The target is a peptidyl-prolyl cis-trans isomerase, or possibly one domain of it, from unclassified Candidatus Saccharibacteria.

Target sequence: MPEFTPVGDVSELQATDKTVGDGQTAAENSNVIVQYIGALASNGIIFDTSLDTDQPAAFNLNEVIPGFRQGIIGMKVGGTRQILIPSDLGYGEQGTTGIPPNSDLVFTVSLLNVSN

Starting minibinder sequence: MKISDEEFEELFRELLEELEEYPEEIRERIKERLKIEEPEDIYEKLRGYEVNVMTFRDKDGKELVAYFFYDEDGNSPIVLQVYNGKVTARISKI

Backbone model:
């Protein structure tokens, strides 16, 4: 079974906890350290991941796409969450390198640390 | 948290060495995000920014240190990560 099964169309942001953490909670303006895998929802093709280098990734949530930010808000450190992002909360009609226009996205995110 | 001029100089020296190995596409995005013309301009651009520092230590004892740089408008266009002594620049693609 592939690690990312295609999900198809995503009409609204959805977040499903695989594991609920017990640490500090991520908020809208948080800086976070995560491990993540991002894939196209339609076909499961991975377009970005921190696992390629086995190095965690640091993000300011104000600087990421809205769906990633919104999907991480409320996570607690130690948790892992799957986030389904409609294209309107992702890269929209324009897309970006490696992500076609109007692409719905799926992320799996493990939250390693938060700074509010 | 602010970092000393000495810590900033060390980060920048390491960053320049690493940037030469980055794909051209990534280097262009960094220049675009920071609104600079050459990678060498990064030093003067970031030198005046406020910085927040975050750490994470994994189960093997390896430490990641993340430096979030903030411009005068409060945006954080770039993050520098130090992991195993190596500096990585991250501009959010996500």
């Amino acid at each position: 079974m592939p690690e990312f099964t295609p999900v198809g169309d995503v009409s609204e942001l959805q977040a499903t906890d695989k594991t609920v953490g017990d640490g500090q909670t991520a908020a809208e303006n948080s800086n976070v350290i995560v491990q993540y895998i991002g894939a196209l929802a339609s076909n499961g093709i991975i377009f970005d991941t921190s696992l390629d280098t086995d190095q965690p990734a640091a993000f300011n949530l104000n600087e990421v796409i809205p769906g990633f930010r919104q999907g991480i808000i409320g996570m607690k450190v130690g948790g892992t969450r799957q986030i389904l992002i409609p294209s309107d909360l992702g890269y929209g009609e324009q897309g970006t390198t490696g992500i076609p226009p109007n692409s719905d996205l799926v992320f799996t995110v493990s939250l390693l640390n938060v700074s509010n | 948290m602010k970092i000393s001029d000495e810590e900033f100089e060390e980060l920048f020296r390491e960053l320049l060495e690493e940037l030469e190995e980055y794909p051209e596409e990534i280097r262009e995005r960094i220049k675009e995000r920071l609104k600079i013309e050459e990678p060498e301009d990064i030093y003067e651009k970031l030198r005046g920014y406020e910085v927040n520092v975050m750490t994470f230590r994994d189960k093997d004892g390896k430490e990641l240190v993340a430096y979030f740089f903030y411009d005068e408008d409060g945006n954080s266009p770039i993050v520098l990560q130090v992991y195993n002594g190596k500096v990585t620049a991250r501009i959010s693609k996500i």

Every structure and binding effect described here is computed rather than measured.

Problem: The binder gets phenylalanine in place of Leu64, a strand residue resting on target Pro56, and lysine in place of Asn84, which has no steady contact. Is predicted binding up, down or flat?

Solution: Up, and both substitutions are kept. Phe64 covers target Ile33, Pro56 and Ala58, while Lys84 only grazes target Asp54. The broad ring probably suits this nonpolar patch, though the pair is not separated.

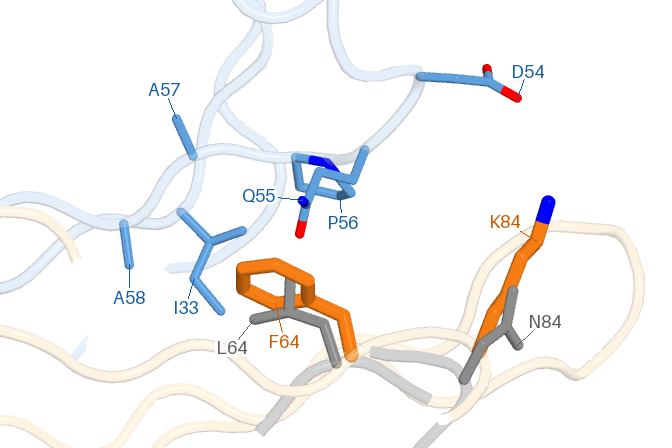
Phenylalanine for Leu64 and lysine for Asn84 near target Ile33 and Asp54 to Ala58, with old side chains gray, new ones orange and target residues blue. The close-ups each come from a single predicted structure, whose polar contacts are dashed; the description keeps to bonds found in a majority of the models.

Problem: Glutamine goes in place of binder Tyr70, which hydrogen-bonds to target Asn31 and Asn60. Tyrosine replaces Gln81, which bonds to target Gln55 and the backbone of Pro56 and Ala58. Would ordering this give a better predicted binder?

Solution: No, a far worse one. Gln70 loses target Asn60, and Tyr81 lies against target Ala57 and Ala58 without the bonds to Gln55 and Pro56. The ring may be too bulky for this polar network.

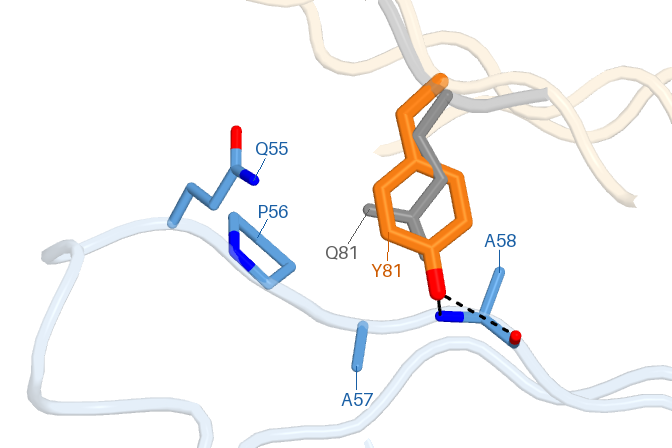
Tyrosine in place of Gln81, beside target Gln55 to Ala58.

Problem: Glutamate goes in place of that same Gln81, and methionine in place of Phe12, a helix residue with no steady target contact. Is this a stronger or weaker candidate?

Solution: Stronger, the prediction suggests, and it becomes the best design so far. Glu81 keeps the bonds to target Gln55 and the Ala58 backbone, and binder Arg90 now bonds to the Pro56 backbone. Glutamate's similar reach may preserve the network, but Met12, still off the interface, could also contribute.

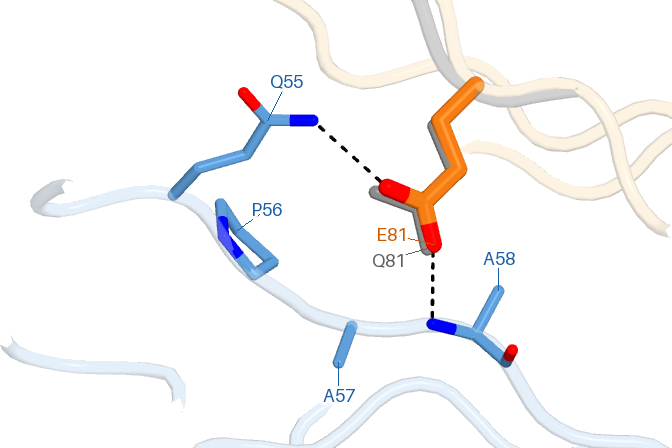
Glutamate in place of Gln81, beside target Gln55 to Ala58.

Problem: Tyrosine goes in place of binder Asn52, which brushes target Asn31. Methionine replaces Lys93, which touches target Thr97 and bonds through its backbone to Asp48 and Tyr91. Which way does computed binding move?

Solution: Down. Tyr52 finds no steady partner, and Met93 holds only target Tyr91. Those losses may matter, but either substitution could be responsible.

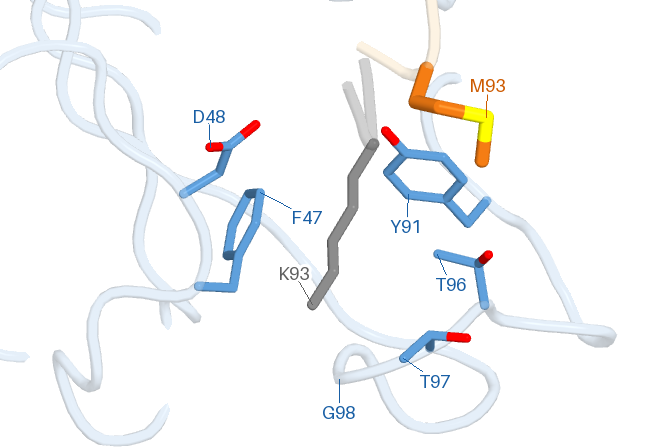
Methionine in place of Lys93, near target Asp48, Tyr91 and Thr97.

Problem: Aspartate goes in place of both binder Glu81, bonded to target Gln55 and Ala58, and Arg90, which lies along target Ala57 and Phe59. Is this expected to bind better than the best design so far?

Solution: No, far worse, and no reliable bound arrangement emerges. Aspartate may be too short for either job, and the substitution at 90 also reverses a charge.

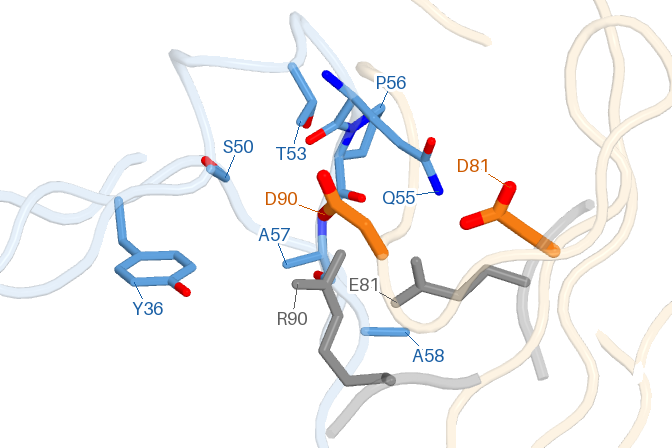
Aspartates in place of Glu81 and Arg90 near target Gln55 to Ala58, with the variant laid onto the earlier design's pose.

Problem: Glutamine goes in place of binder Met54, which nestles against target Asn31 to Ile33 and Asn113 to Ser115. Threonine replaces Tyr70, the partner of target Asn31 and Asn60. Stronger or weaker as a candidate?

Solution: Weaker, by the prediction. Gln54 gains a bond to target Asn113 but leaves Val32 and Val114, and Thr70 makes no steady contact. The new bond apparently cannot repay the lost packing and reach.

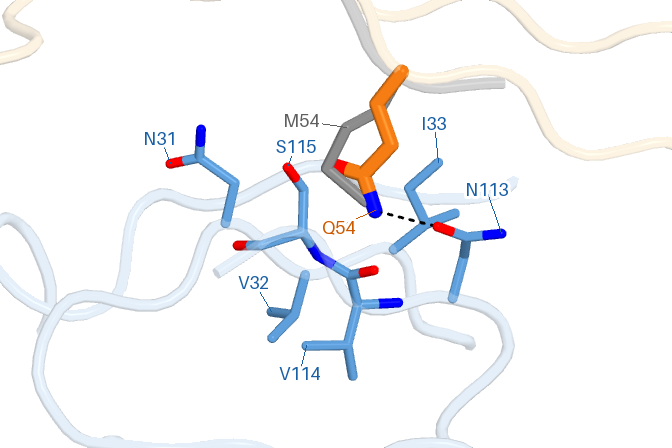
Glutamine in place of Met54, beside target Asn31 to Ile33 and Asn113 to Ser115.

Problem: Leucine goes in place of binder Phe56, which covers target Ile33, Pro56 and Leu112. Glutamine replaces Tyr83, which leans on target Gln55 and Pro56. Is modelled binding up, down or flat?

Solution: Sharply down, with no dependable placement on the target. Both rings touch target Pro56, and aromatic faces pack well against proline, so losing them together may remove an anchor.

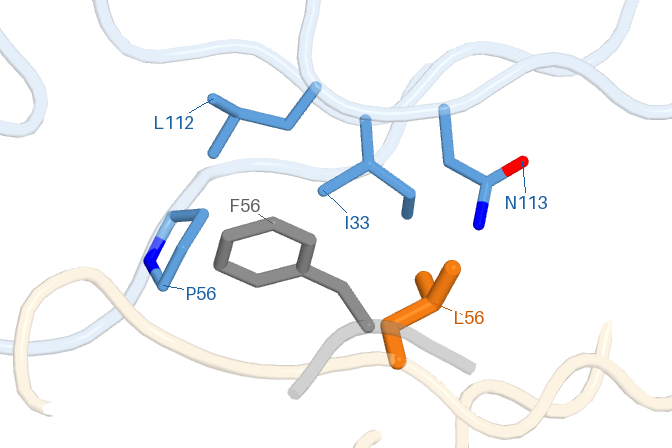
Leucine in place of Phe56, near target Ile33, Pro56 and Leu112.

Problem: Lysine goes in place of binder Arg33, a helix residue currently without steady contact. Asparagine replaces Lys93, the neighbor of target Asp48, Tyr91 and Thr97. Would ordering this get a better predicted binder?

Solution: No, an equivalent one, and the best design so far stands. Lys33 stays unengaged and Asn93 keeps only the backbone bond to target Tyr91. The other contacts of Lys93 therefore look dispensable, and probably do not explain the earlier drop with methionine.

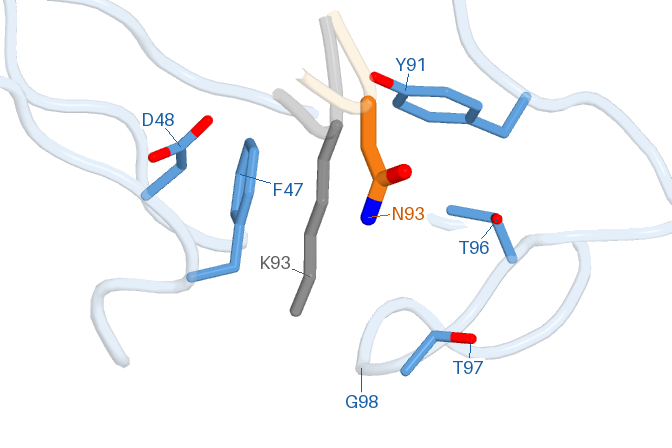
Asparagine in place of Lys93, near target Asp48, Tyr91 and Thr97.

Problem: Glycine goes in place of binder Phe56, removing the ring over target Ile33, Pro56 and Leu112. Leucine replaces Phe68, which spans target Asn31 and Ala58 to Asn60. Does the candidate look stronger or weaker?

Solution: Much weaker in the prediction. Gly56 scarcely meets target Ile33, and Leu68 retains only Asn31 and Asn60. The smaller residues likely leave nonpolar surface uncovered, and glycine may also loosen the strand.

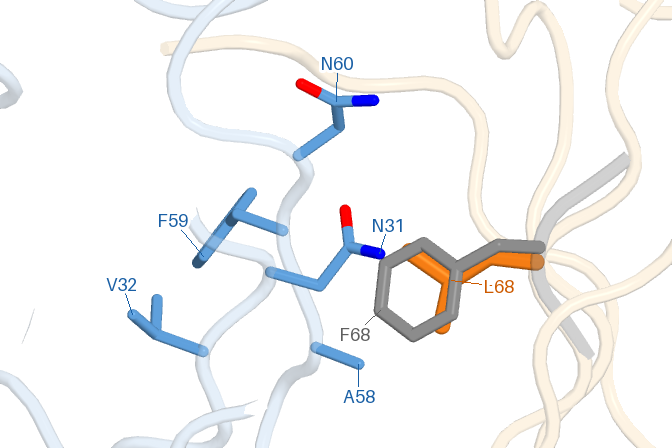
Leucine in place of Phe68, near target Asn31 and Ala58 to Asn60.

Problem: Valine goes in place of binder Phe64, which covers target Ile33, Gln55, Pro56 and Ala58. Serine replaces Phe68, the ring over target Asn31 and Ala58 to Asn60. Up, down or flat for predicted binding?

Solution: Far down. Val64 reaches only target Pro56, and Ser68 offers just a hydrogen bond to Asn31. Short side chains seem unable to fill the space these rings occupy.

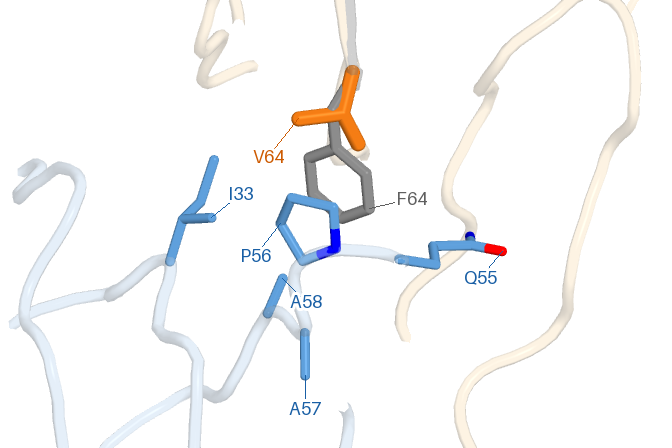
Valine in place of Phe64, near target Ile33, Pro56 and Ala58.

Problem: Tryptophan goes in place of binder Phe56, over target Ile33, Pro56 and Leu112, along with lysine in place of the unengaged Arg33. Is a better binder expected?

Solution: No, an equivalent one, and neither substitution is kept. Trp56 meets the same target residues and Lys33 has no steady partner. The site seems to accept a larger ring without rewarding it.

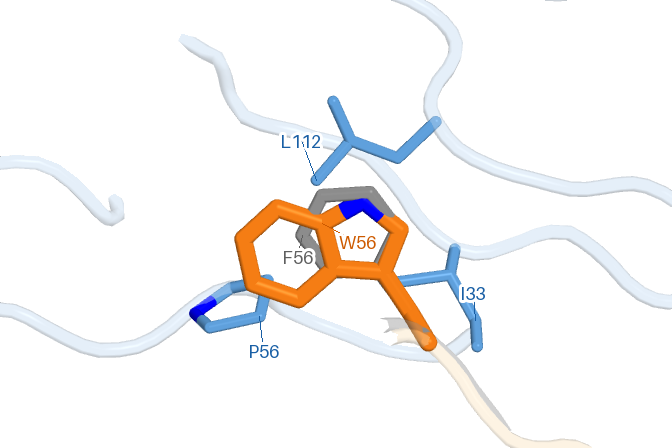
Tryptophan in place of Phe56, beside target Ile33, Pro56 and Leu112.

Problem: Histidine goes in place of binder Ala66, a strand residue just touching target Ala58. Glutamine replaces Arg29, which has no steady contact. Is this a stronger or weaker candidate?

Solution: Far weaker, as modelled. His66 presses on target Ile33 and Ala58, while binder Phe64 loses both, and Gln29 remains off the interface. Histidine probably crowds out a better-suited neighbor.

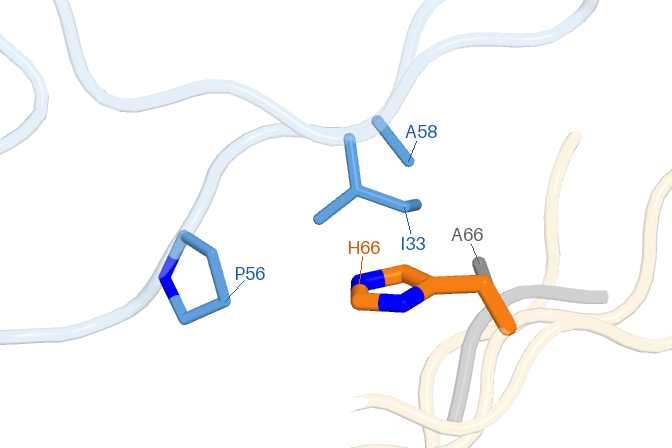
Histidine in place of Ala66, beside target Ile33, Pro56 and Ala58.

Problem: Leucine goes in place of binder Asn52, lightly touching target Asn31, and isoleucine in place of Tyr83, on target Gln55 and Pro56. Where does computed binding go?

Solution: Steeply down, with no trustworthy complex. This also happened when glutamine replaced Tyr83, hinting that the ring matters, though each time another substitution came along.

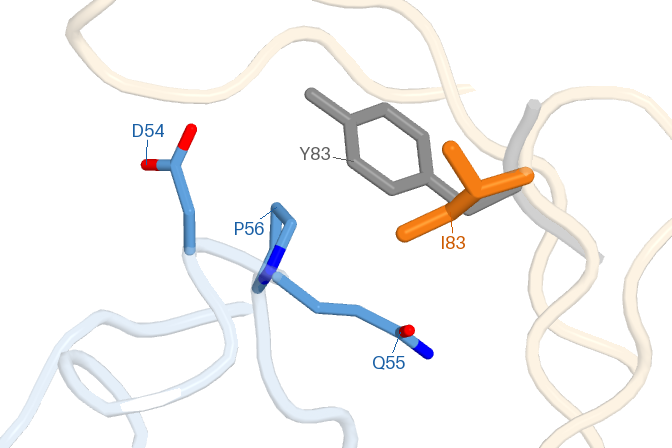
Isoleucine in place of Tyr83 near target Asp54 to Pro56, with the variant laid onto the earlier design's pose.

Problem: Phenylalanine goes in place of binder Asn52, beside target Asn31, and proline in place of Asn75, a loop residue grazing target Glu63. Would this be a better binder to order?

Solution: No, it is predicted to be far worse and finds no convincing position on the target. Such faint original contacts do not explain this. Proline may distort the loop, or position 52 may dislike bulky side chains.

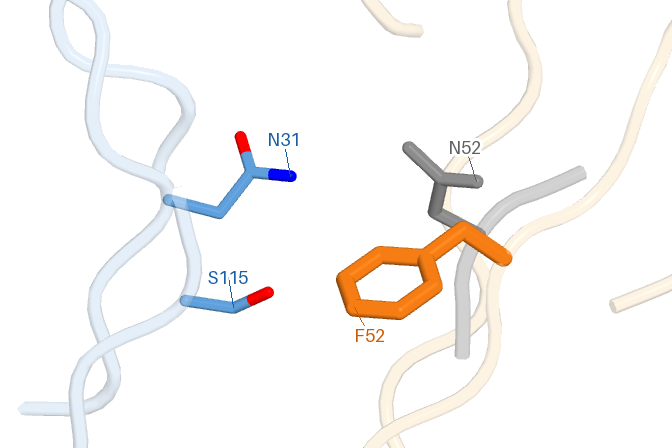
Phenylalanine in place of Asn52 near target Asn31 and Ser115, with the variant laid onto the earlier design's pose.

Problem: Leucine returns in place of binder Phe64, on target Ile33, Gln55, Pro56 and Ala58. Tyrosine replaces Ser92, which skims target Tyr36, Asp48 and Phe59. Stronger or weaker?

Solution: Weaker, the model indicates. Tyr92 gains contact with target Phe59, Asn60, Glu63 and Val64, but Leu64 touches only Pro56. This fits the idea that position 64 prefers a ring, although Tyr92 may carry its own cost.

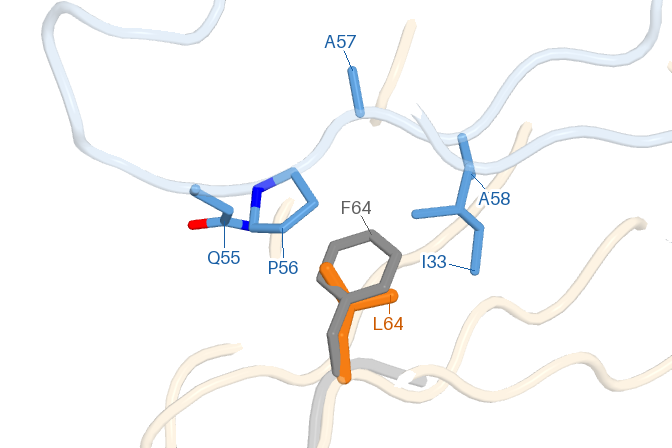
Leucine in place of Phe64, near target Ile33, Pro56 and Ala58.

Problem: Valine goes in place of binder Ser76, a loop residue touching target Asn60 and bonded through its backbone to Glu63. Valine also replaces Ile91, which has no steady contact. Is predicted binding up, down or flat?

Solution: Up, and both are kept. Val76 retains those contacts and now also packs against target Glu63, which forms a salt bridge with binder Arg33. Binder Tyr70 loses its bond to target Asn60. Fuller packing may explain the gain, but Val91 could share the credit.

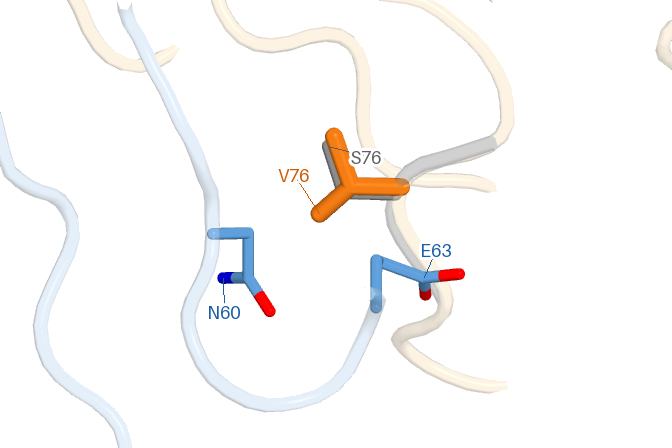
Valine in place of Ser76, beside target Asn60 and Glu63.

This last variant is the best overall, predicted to bind far better than the start through a confidently modelled interface. It carries Met12, Phe64, Val76, Glu81, Lys84 and Val91.

Final sequence: MKISDEEFEELMRELLEELEEYPEEIRERIKERLKIEEPEDIYEKLRGYEVNVMTFRDKDGKEFVAYFFYDEDGNVPIVLEVYKGKVTARVSKI

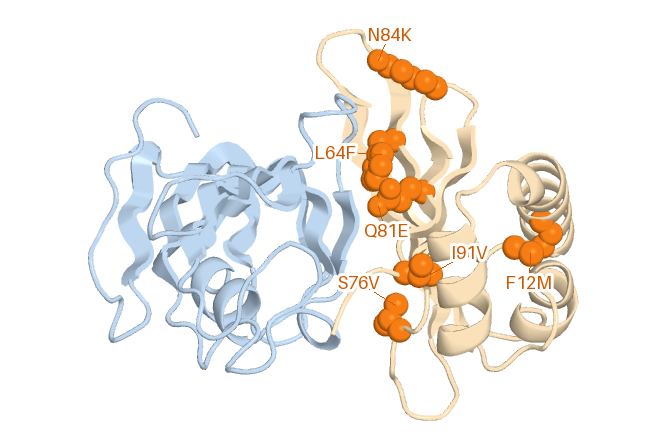
The final complex, with the target pale blue, the binder pale orange and side chains that differ from the start as orange spheres.

The predictions favor a binder whose strands lay aromatic rings over the target's Ile33, Pro56 and Ala58 and their neighbors. That means phenylalanine or tryptophan at binder position 56, phenylalanine at 64 and 68, and tyrosine at 83, with a small residue at 66 to leave room. Binder Met54 adds flexible nonpolar packing against target Val32 and Val114.

Around that core, the favored designs have glutamate or glutamine at 81 to reach target Gln55 and the Ala58 backbone, Tyr70 to reach target Asn31, Arg90 along target Ala57 and Phe59, and Val76 against target Asn60 and Glu63. Binder positions 33 and 93 appear more forgiving. Since substitutions come in pairs, these individual preferences are inferences. The predictions argue against shrinking the rings, crowding position 66, shortening 81 and 90, adding bulk at 52 or proline at 75, and trading broad packing for an isolated hydrogen bond.